# Reading a nanobody's interface with UreE, swap by swap

The starting design is a 112-residue nanobody (VHH) modelled against the urease accessory protein UreE from Alphaproteobacteria. It sits over a stretch of target strand and the adjoining loop, using framework side chains as well as CDR2 and CDR3. All structures and binding effects described here come from computation, not experiment.

Target sequence: MTTLPTAHRYHSHGHAAASGRVALTYEDRFLRRKTLLTEEGTRILVDLPKTTSLDHGGVLLLEDGREITVIAAAEPLLQVTAEHLPRIAWHIGNRHTPCQIEDTRLLIQPDHVIKQMLTLLGATVTEVSEPFTPEGGAYGHGRTHGHDHSHPHAHDHAQDHSHNHDGAHSHAHDH

Starting nanobody: EVQLVESGGGLVQAGGSLRLSCVASGIFRGFYVAAWYRQPPGNERDWVATIRPAGTNYADSVKGRFTVSRDNAKNTLYLQMNSLEPEDTATYYCWDQKEDIWGQGTLVTVSS

Predicted complex (target, then binder):
């Protein structure tokens, strides 16, 4: 009978040298219970009290005291640059699209409709393969994306509601 | 019910090559994170190779000799094993992370 090394706790920052690393794409970092494969080939069970957003640099604490660092895996993304980048970011945010905001560029997941919109707004959009750590927290960017399109206008009748509360309820970034 | 079935094992002389296949049946969305493991006689199951969207990774003992690949049109994961040594003798298993399932294994015996 083989019991997997198990993590019941997650911390957004570790303090000891990690015993291993697990690389996960953005979609795979939102979980409660799952068997994951570390980069060193060890399977571990993650079994958290609630669904949690596992951020790059966070750690899973195994029952035996070892720490496994969560690393954002490289994944296909669109890199967005523009002369007026804040305005571009505002448009992305209006569509509830997860967005990684950096001083000179933005990163988003591939979406040809959004790519076309951004190009029409004057942005340069290129494909890259990089880790994805979009903004979260204060603006409701937990794990509510995924339906970046719900179109909207449904205004016709109840419009207001909404929102987003679904998705993740843990903050992805800390202070 | 997704099932994984390995095949391609057998007896081979040292220095030889084999290609193992792992075919997924049932409703299966393709291999994204998957791995090969092996269990030598009388020992624990050891990691051999991993394939992910970002690339592949190998145990030091097989690096340069083994290659993992996939063909998602056929729902098949492969392990190409070259320059086989007697120490590679084991039952080989595939594992899929998303479904958290194993195949039943295929025996590879490398004779000197």
């Amino acid at each position: 009978m083989t019991t997997l090394p198990t993590a019941h706790r997650y911390h957004s920052h570790g303090h000891a040298a990690a015993s291993g690393r697990v690389a996960l794409t953005y979609e795979d970092r939102f979980l409660r219970r799952k068997t994951l494969l570390t980069e060193e080939g060890t399977r571990i069970l993650v079994d958290l009290p609630k669904t949690t957003s596992l951020d790059h640099g966070g750690v899973l604490l195994l029952e035996d005291g070892r720490e496994i660092t969560v690393i954002a895996a490289a994944e296909p993304l669109l890199q967005v640059t523009a002369e007026h980048l804040p305005r571009i970011a505002w448009h992305i945010g209006n569509r509830h699209t997860p967005c990684q905001i950096e001083d000179t560029r933005l990163l988003i997941q591939p979406d040809h409709v959004i790519k076309q919109m951004l190009t029409l707004l004057g942005a340069t959009v290129t494909e890259v393969s990089e880790p994805f750590t979009p903004e979260g927290g204060a603006y409701g960017h937990g794990r509510t994306h995924g339906h970046d399109h719900s179109h909207p206008h449904a205004h016709d009748h109840a419009q207001d509601h909404s929102h987003n509360h679904d998705g993740a309820h843990s903050h992805a970034h800390d202070h | 019910e997704v099932q994984l079935v390995e095949s391609g094992g057998g007896l081979v002389q040292a220095g030889g090559s084999l290609r193992l296949s792992c075919v997924a049946s049932g409703i299966f969305r393709g291999f994204y994170v998957a791995a090969w493991y092996r269990q030598p006689p009388g020992n624990e199951r050891d990691w051999v190779a991993t394939i992910r969207p970002a690339g592949t990774n190998y145990a030091d003992s097989v690096k340069g000799r083994f290659t993992v690949s996939r063909d998602n049109a056929k729902n098949t994961l492969y392990l190409q094993m070259n320059s086989l040594e007697p120490e590679d003798t084991a039952t080989y298993y595939c594992w899929d992370q998303k479904e958290d399932i194993w195949g039943q294994g295929t025996l590879v015996t490398v004779s000197s």

Numbering runs sequentially along each chain, not by an antibody scheme. The nanobody's W95 lies against the target's T35, L37 and R43, with binder residues Y37, D100 and W102 also gathered around R43. Binder Y37, R52, N57 and Q97 hydrogen-bond to the target's backbone, while W47 covers target E40 and G41.

Each step makes one or more swaps in the template, meaning the best design so far, and is compared with it.

## 1. W95P

W95 in CDR3 spans the target's T35, L37 and R43. Replacing it with proline is predicted to impair binding, so the template stays. The variant has no reliable docked position from which to read contacts. Proline probably cannot supply the indole's broad surface, and it also constrains the backbone.

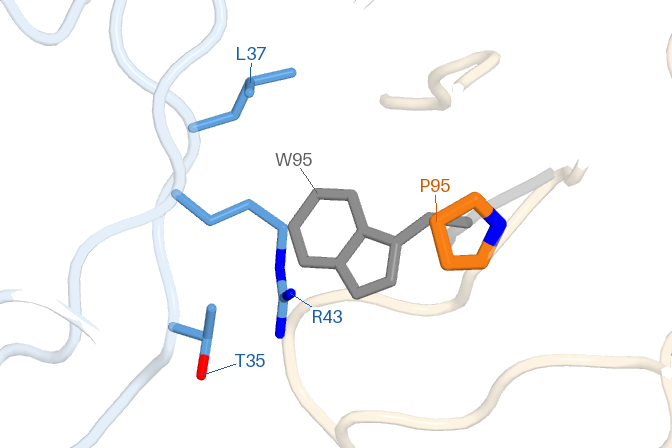
W95P, overlaid on the earlier design's pose near T35, L37 and R43, with the old side chain gray, the new one orange and target residues blue. In every panel, a dashed line is a polar contact in that particular model; the discussion ignores those that don't recur across predictions.

## 2. Y32N and P53L

Neither Y32 in CDR1 nor P53 in CDR2 touches the target consistently. Together, these swaps are predicted to improve binding greatly, and both enter the template.

N32 still has no stable contact. L53 grazes the target's T25 and P76, and the neighboring binder residue A54 now rests against target A74. CDR2 may be settling onto an additional patch, but these modest contacts hardly explain so large a gain, and neither swap can claim it alone.

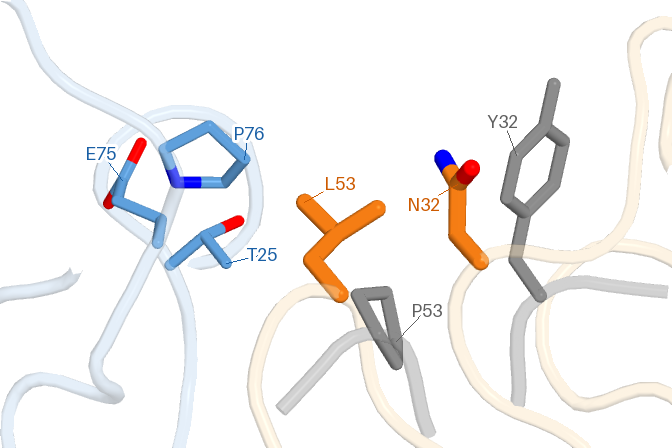
P53L and Y32N, shown with target residues T25, E75 and P76.

## 3. L53V and D100N

L53 lightly touches target T25 and P76, while D100 in CDR3 sits against T35, hydrogen-bonds to it and forms a salt bridge with R43. The pair is predicted to impair binding severely and is dropped.

V53 makes fuller contact with T25 and P76. N100 keeps the T35 interactions but, being neutral, loses the salt bridge. Either the missing charge or valine's branching near the backbone could be responsible; this step cannot separate them.

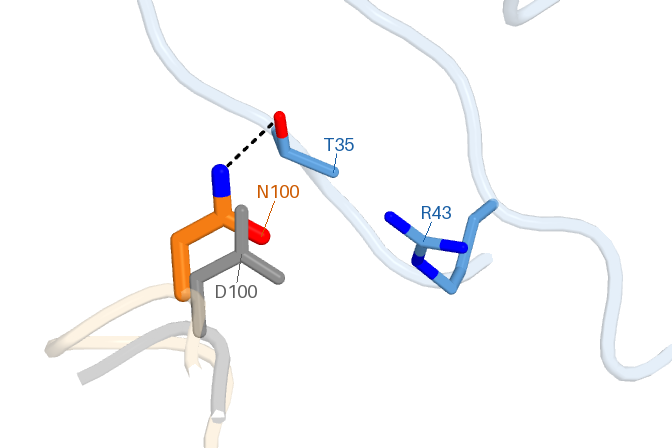
D100N beside target residues T35 and R43.

## 4. A54V

A54 in CDR2 rests against the target's A74 and E75. Valine here is predicted to improve binding, and it joins the template.

V54 keeps those neighbors and reaches target S129 too. Its extra methyl groups probably fill space that alanine leaves open, burying more surface. Since this is a single swap, the credit is clear.

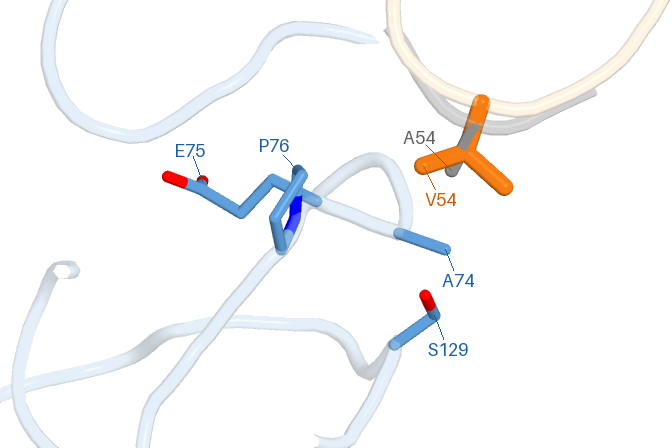
A54V with target residues A74, E75, P76 and S129.

## 5. R52G and L53P

In the current template, R52 hydrogen-bonds to the backbone of target A23 and L37, and L53 leans on P76. A large impairment of binding is predicted for the double swap, leaving the template unchanged.

G52 makes no lasting contact, and P53 lies against target T25 instead of P76. Removing a large side chain and putting flexible glycine next to rigid proline may both empty part of the interface and reshape CDR2.

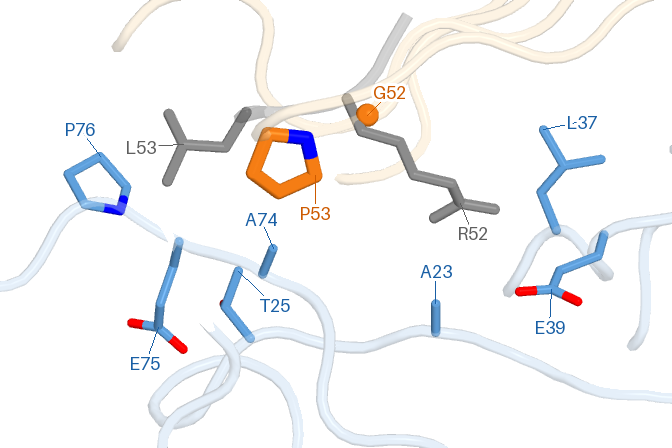
R52G and L53P among target residues A23, T25, L37, E39, A74, E75 and P76.

## 6. T50I and L53I

Binder T50 contacts target L37, and L53 contacts P76. Making both isoleucine is predicted to impair binding sharply, so neither is kept.

Locally, little seems amiss: I50 still meets L37, and I53 meets T25 and P76. Elsewhere, binder Y37 loses its packing with R43, R52 its bond to A23, and V54 its contact with S129. That pattern suggests the new shapes nudge the whole nanobody out of position. Step 3 also put a beta-branched residue at 53, although neither step isolates it.

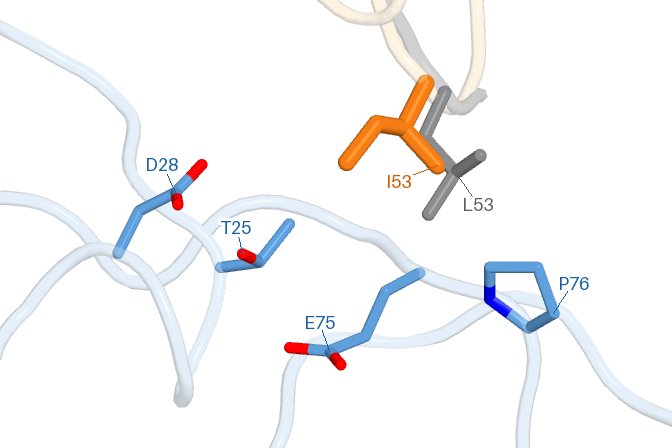
L53I near target residues T25, D28, E75 and P76.

## 7. K98R

K98 in CDR3 only brushes the target's K34. With arginine, predicted binding is essentially unchanged, and the template keeps lysine.

R98 does form a salt bridge with D28 on a target helix. A charge pair at the edge of an interface may only just repay the cost of shedding water and ordering a long side chain.

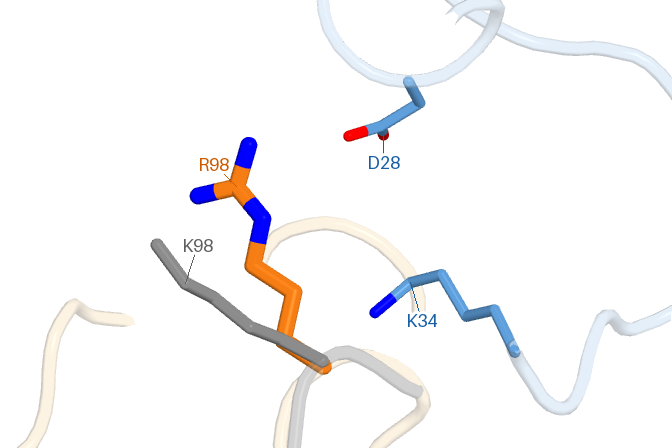
K98R with target residues D28 and K34.

## 8. R29D and L53P

R29 in CDR1 has no regular partner on the target, whereas L53 sits against P76. These swaps are predicted to leave binding about level and are not adopted.

D29 also stays clear of the target, and P53 again meets T25. Unless the two effects cancel, proline is acceptable at 53 in this template. That points toward R52G as the main problem in step 5, and cautions against crediting leucine alone for step 2.

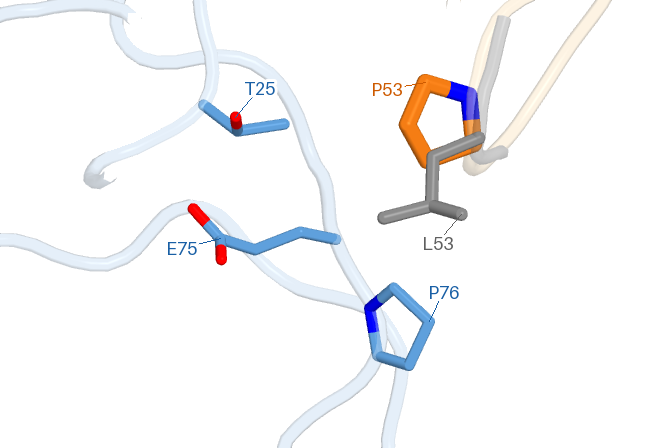
L53P alongside target residues T25, E75 and P76.

## 9. R52F and L53P

The starting contacts are again R52's bonds to the backbone of target A23 and L37, and L53's contact with P76. This combination is predicted to impair binding, and the template stands.

F52 merely skims A23, while P53 rests on T25. Given step 8, phenylalanine is the likelier culprit, perhaps because it offers nothing polar to the nearby target backbone.

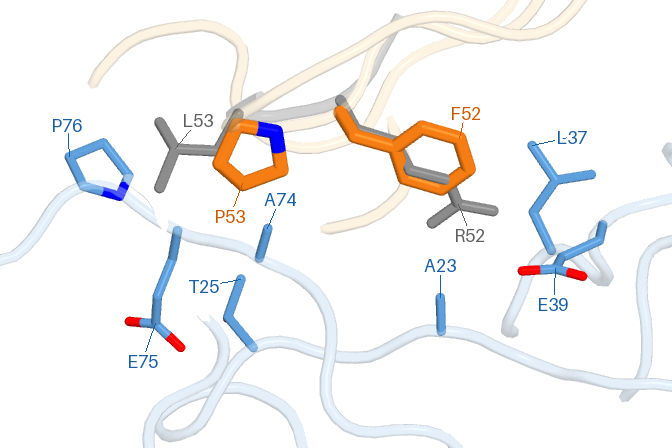
R52F and L53P with target residues A23, T25, L37, E39, A74, E75 and P76.

## 10. D100T

D100 lies against target T35, hydrogen-bonds to it and pairs with R43. Threonine is predicted to make little difference to binding, so aspartate stays.

T100 remains against T35 and hydrogen-bonds to target K34, with no salt bridge. A small polar residue seems sufficient here, even without a negative charge.

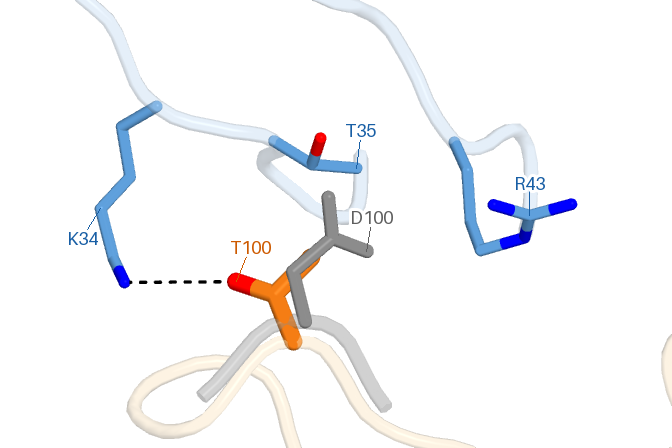
D100T next to target residues K34, T35 and R43.

## 11. W95E

W95 still covers the target's T35, L37 and R43. Swapping in glutamate is predicted to impair binding drastically, and the variant is discarded.

As with proline, no trustworthy binding pose emerges. Glutamate might look like a partner for R43, but it gives up the aromatic surface and would put a charge beside hydrophobic L37. Both replacements suggest that tryptophan anchors the interface.

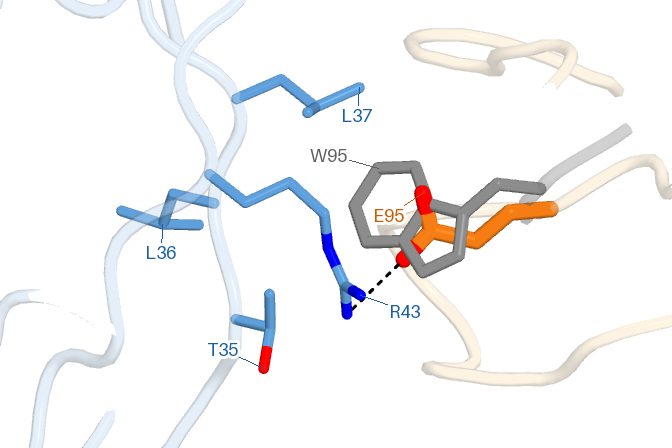
W95E shown with target residues T35, L36, L37 and R43.

## 12. T50P and R52Y

T50 touches target L37, and R52 bonds to the backbone of A23 and L37. The prediction is that these swaps together impair binding heavily, so the template is retained.

P50 has only a faint contact with L37, and Y52 hydrogen-bonds to the backbone of target T38. Binder R29 gains a salt bridge with target E27, while N57 loses its bond to the E39 backbone. Proline lacks a backbone NH and could distort the strand leading into CDR2, though this pair alone cannot establish that.

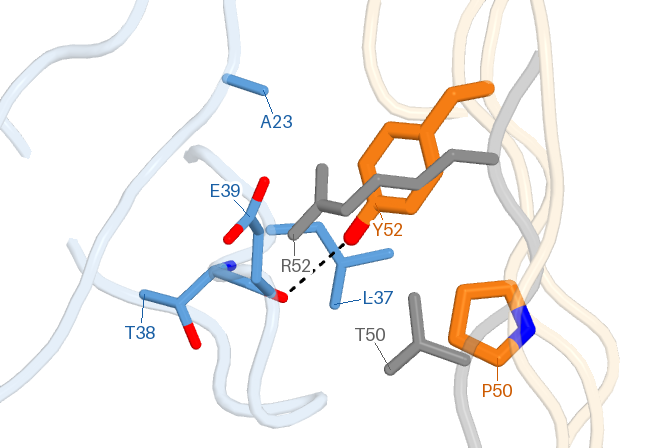
T50P and R52Y with target residues A23, L37, T38 and E39.

## 13. R52Y

Here tyrosine is the only swap, again replacing the arginine that bonds to the backbone of target A23 and L37. It is predicted to improve binding and becomes part of the template.

Y52 makes only glancing contact with A23, T38 and E39, so the contacts do not explain the gain. Comparison with phenylalanine hints that a large side chain with a polar tip suits this spot. The result also implicates T50P, alone or through its combination with tyrosine, in step 12.

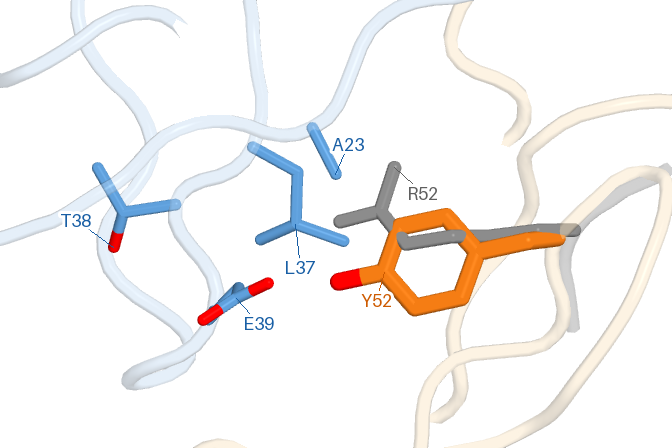
R52Y near target residues A23, L37, T38 and E39.

## 14. D100N

D100 still has its packing and hydrogen bond with target T35 and its salt bridge with R43. Asparagine alone is predicted to leave binding much as it is, and it is not carried forward.

N100 preserves the T35 interactions without the salt bridge, and binder L53 picks up a contact with target E75. As in step 10, the charge appears dispensable. L53V is therefore the stronger suspect in step 3, although the template has changed since then.

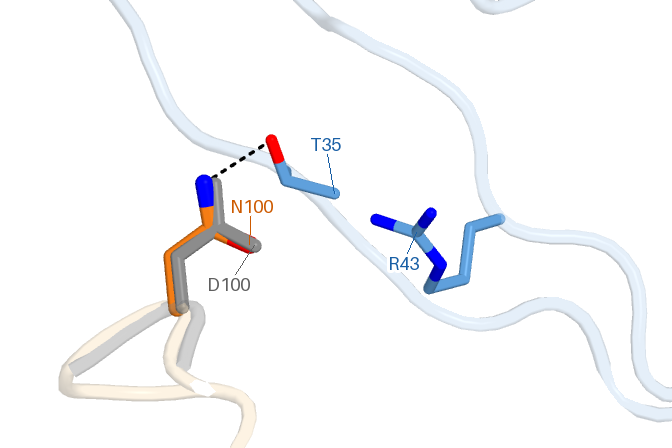
D100N with target residues T35 and R43.

## 15. Y52L and V54S

Y52 lightly touches target A23, T38 and E39, while V54 nestles against A74, E75, P76 and S129. Binding is predicted to be greatly impaired by this pair, which is set aside.

L52 has no persistent contact, and S54 only grazes A74. Binder L53 trades P76 for E75, and K98 gains a backbone hydrogen bond with target K34. Serine probably gives up the packing that valine added, while leucine lacks a polar tip, but their shares of the loss are unknown.

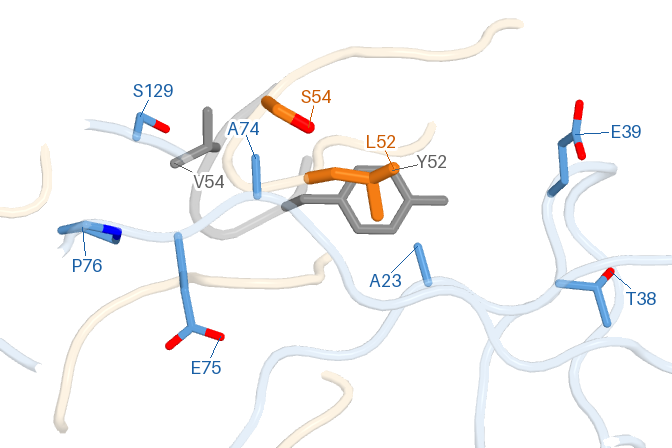
Y52L and V54S among target residues A23, T38, E39, A74, E75, P76 and S129.

## What this target wants

The best design is the template from step 13, carrying Y32N, R52Y, P53L and A54V. It is predicted to bind far better than the starting nanobody, with a confidently modelled interface.

Final nanobody: EVQLVESGGGLVQAGGSLRLSCVASGIFRGFNVAAWYRQPPGNERDWVATIYLVGTNYADSVKGRFTVSRDNAKNTLYLQMNSLEPEDTATYYCWDQKEDIWGQGTLVTVSS

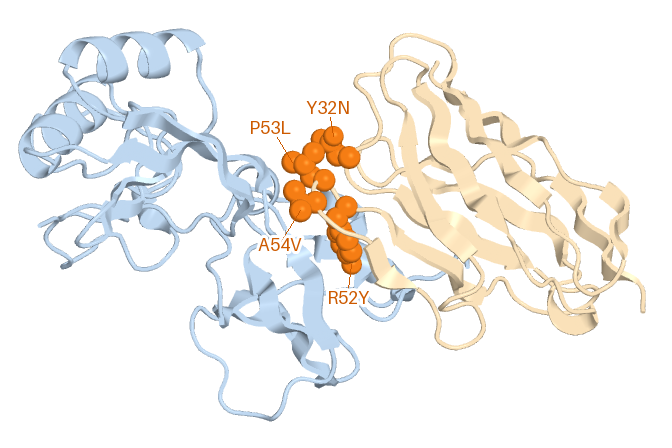
The whole final complex, with the target pale blue, the binder pale orange and the side chains that differ from the start as orange spheres.

The predictions favor keeping the large aromatic W95 over the target's T35, L37 and R43. Around it, binder Y37, W47 and W102 provide aromatic packing, and Y37, N57 and Q97 hydrogen-bond to the target's backbone. Those surrounding residues were never swapped, so their importance is inferred from contacts alone.

In CDR2, the predictions favor threonine at 50 against target L37, tyrosine at 52, and a compact hydrophobic valine at 54 against A74, E75, P76 and S129. Leucine fits at 53, and proline appears tolerable. N32 arrived with the large gain, but its own role is unresolved. Position 100 accepts small polar residues that stay against T35, and salt bridges from 98 or 100 bring no clear predicted benefit.

The clearest thing to avoid is proline or glutamate at 95. On the weaker evidence of paired swaps, the predictions also disfavor proline or isoleucine at 50, glycine or purely hydrophobic residues at 52, beta-branched residues at 53, and serine at 54.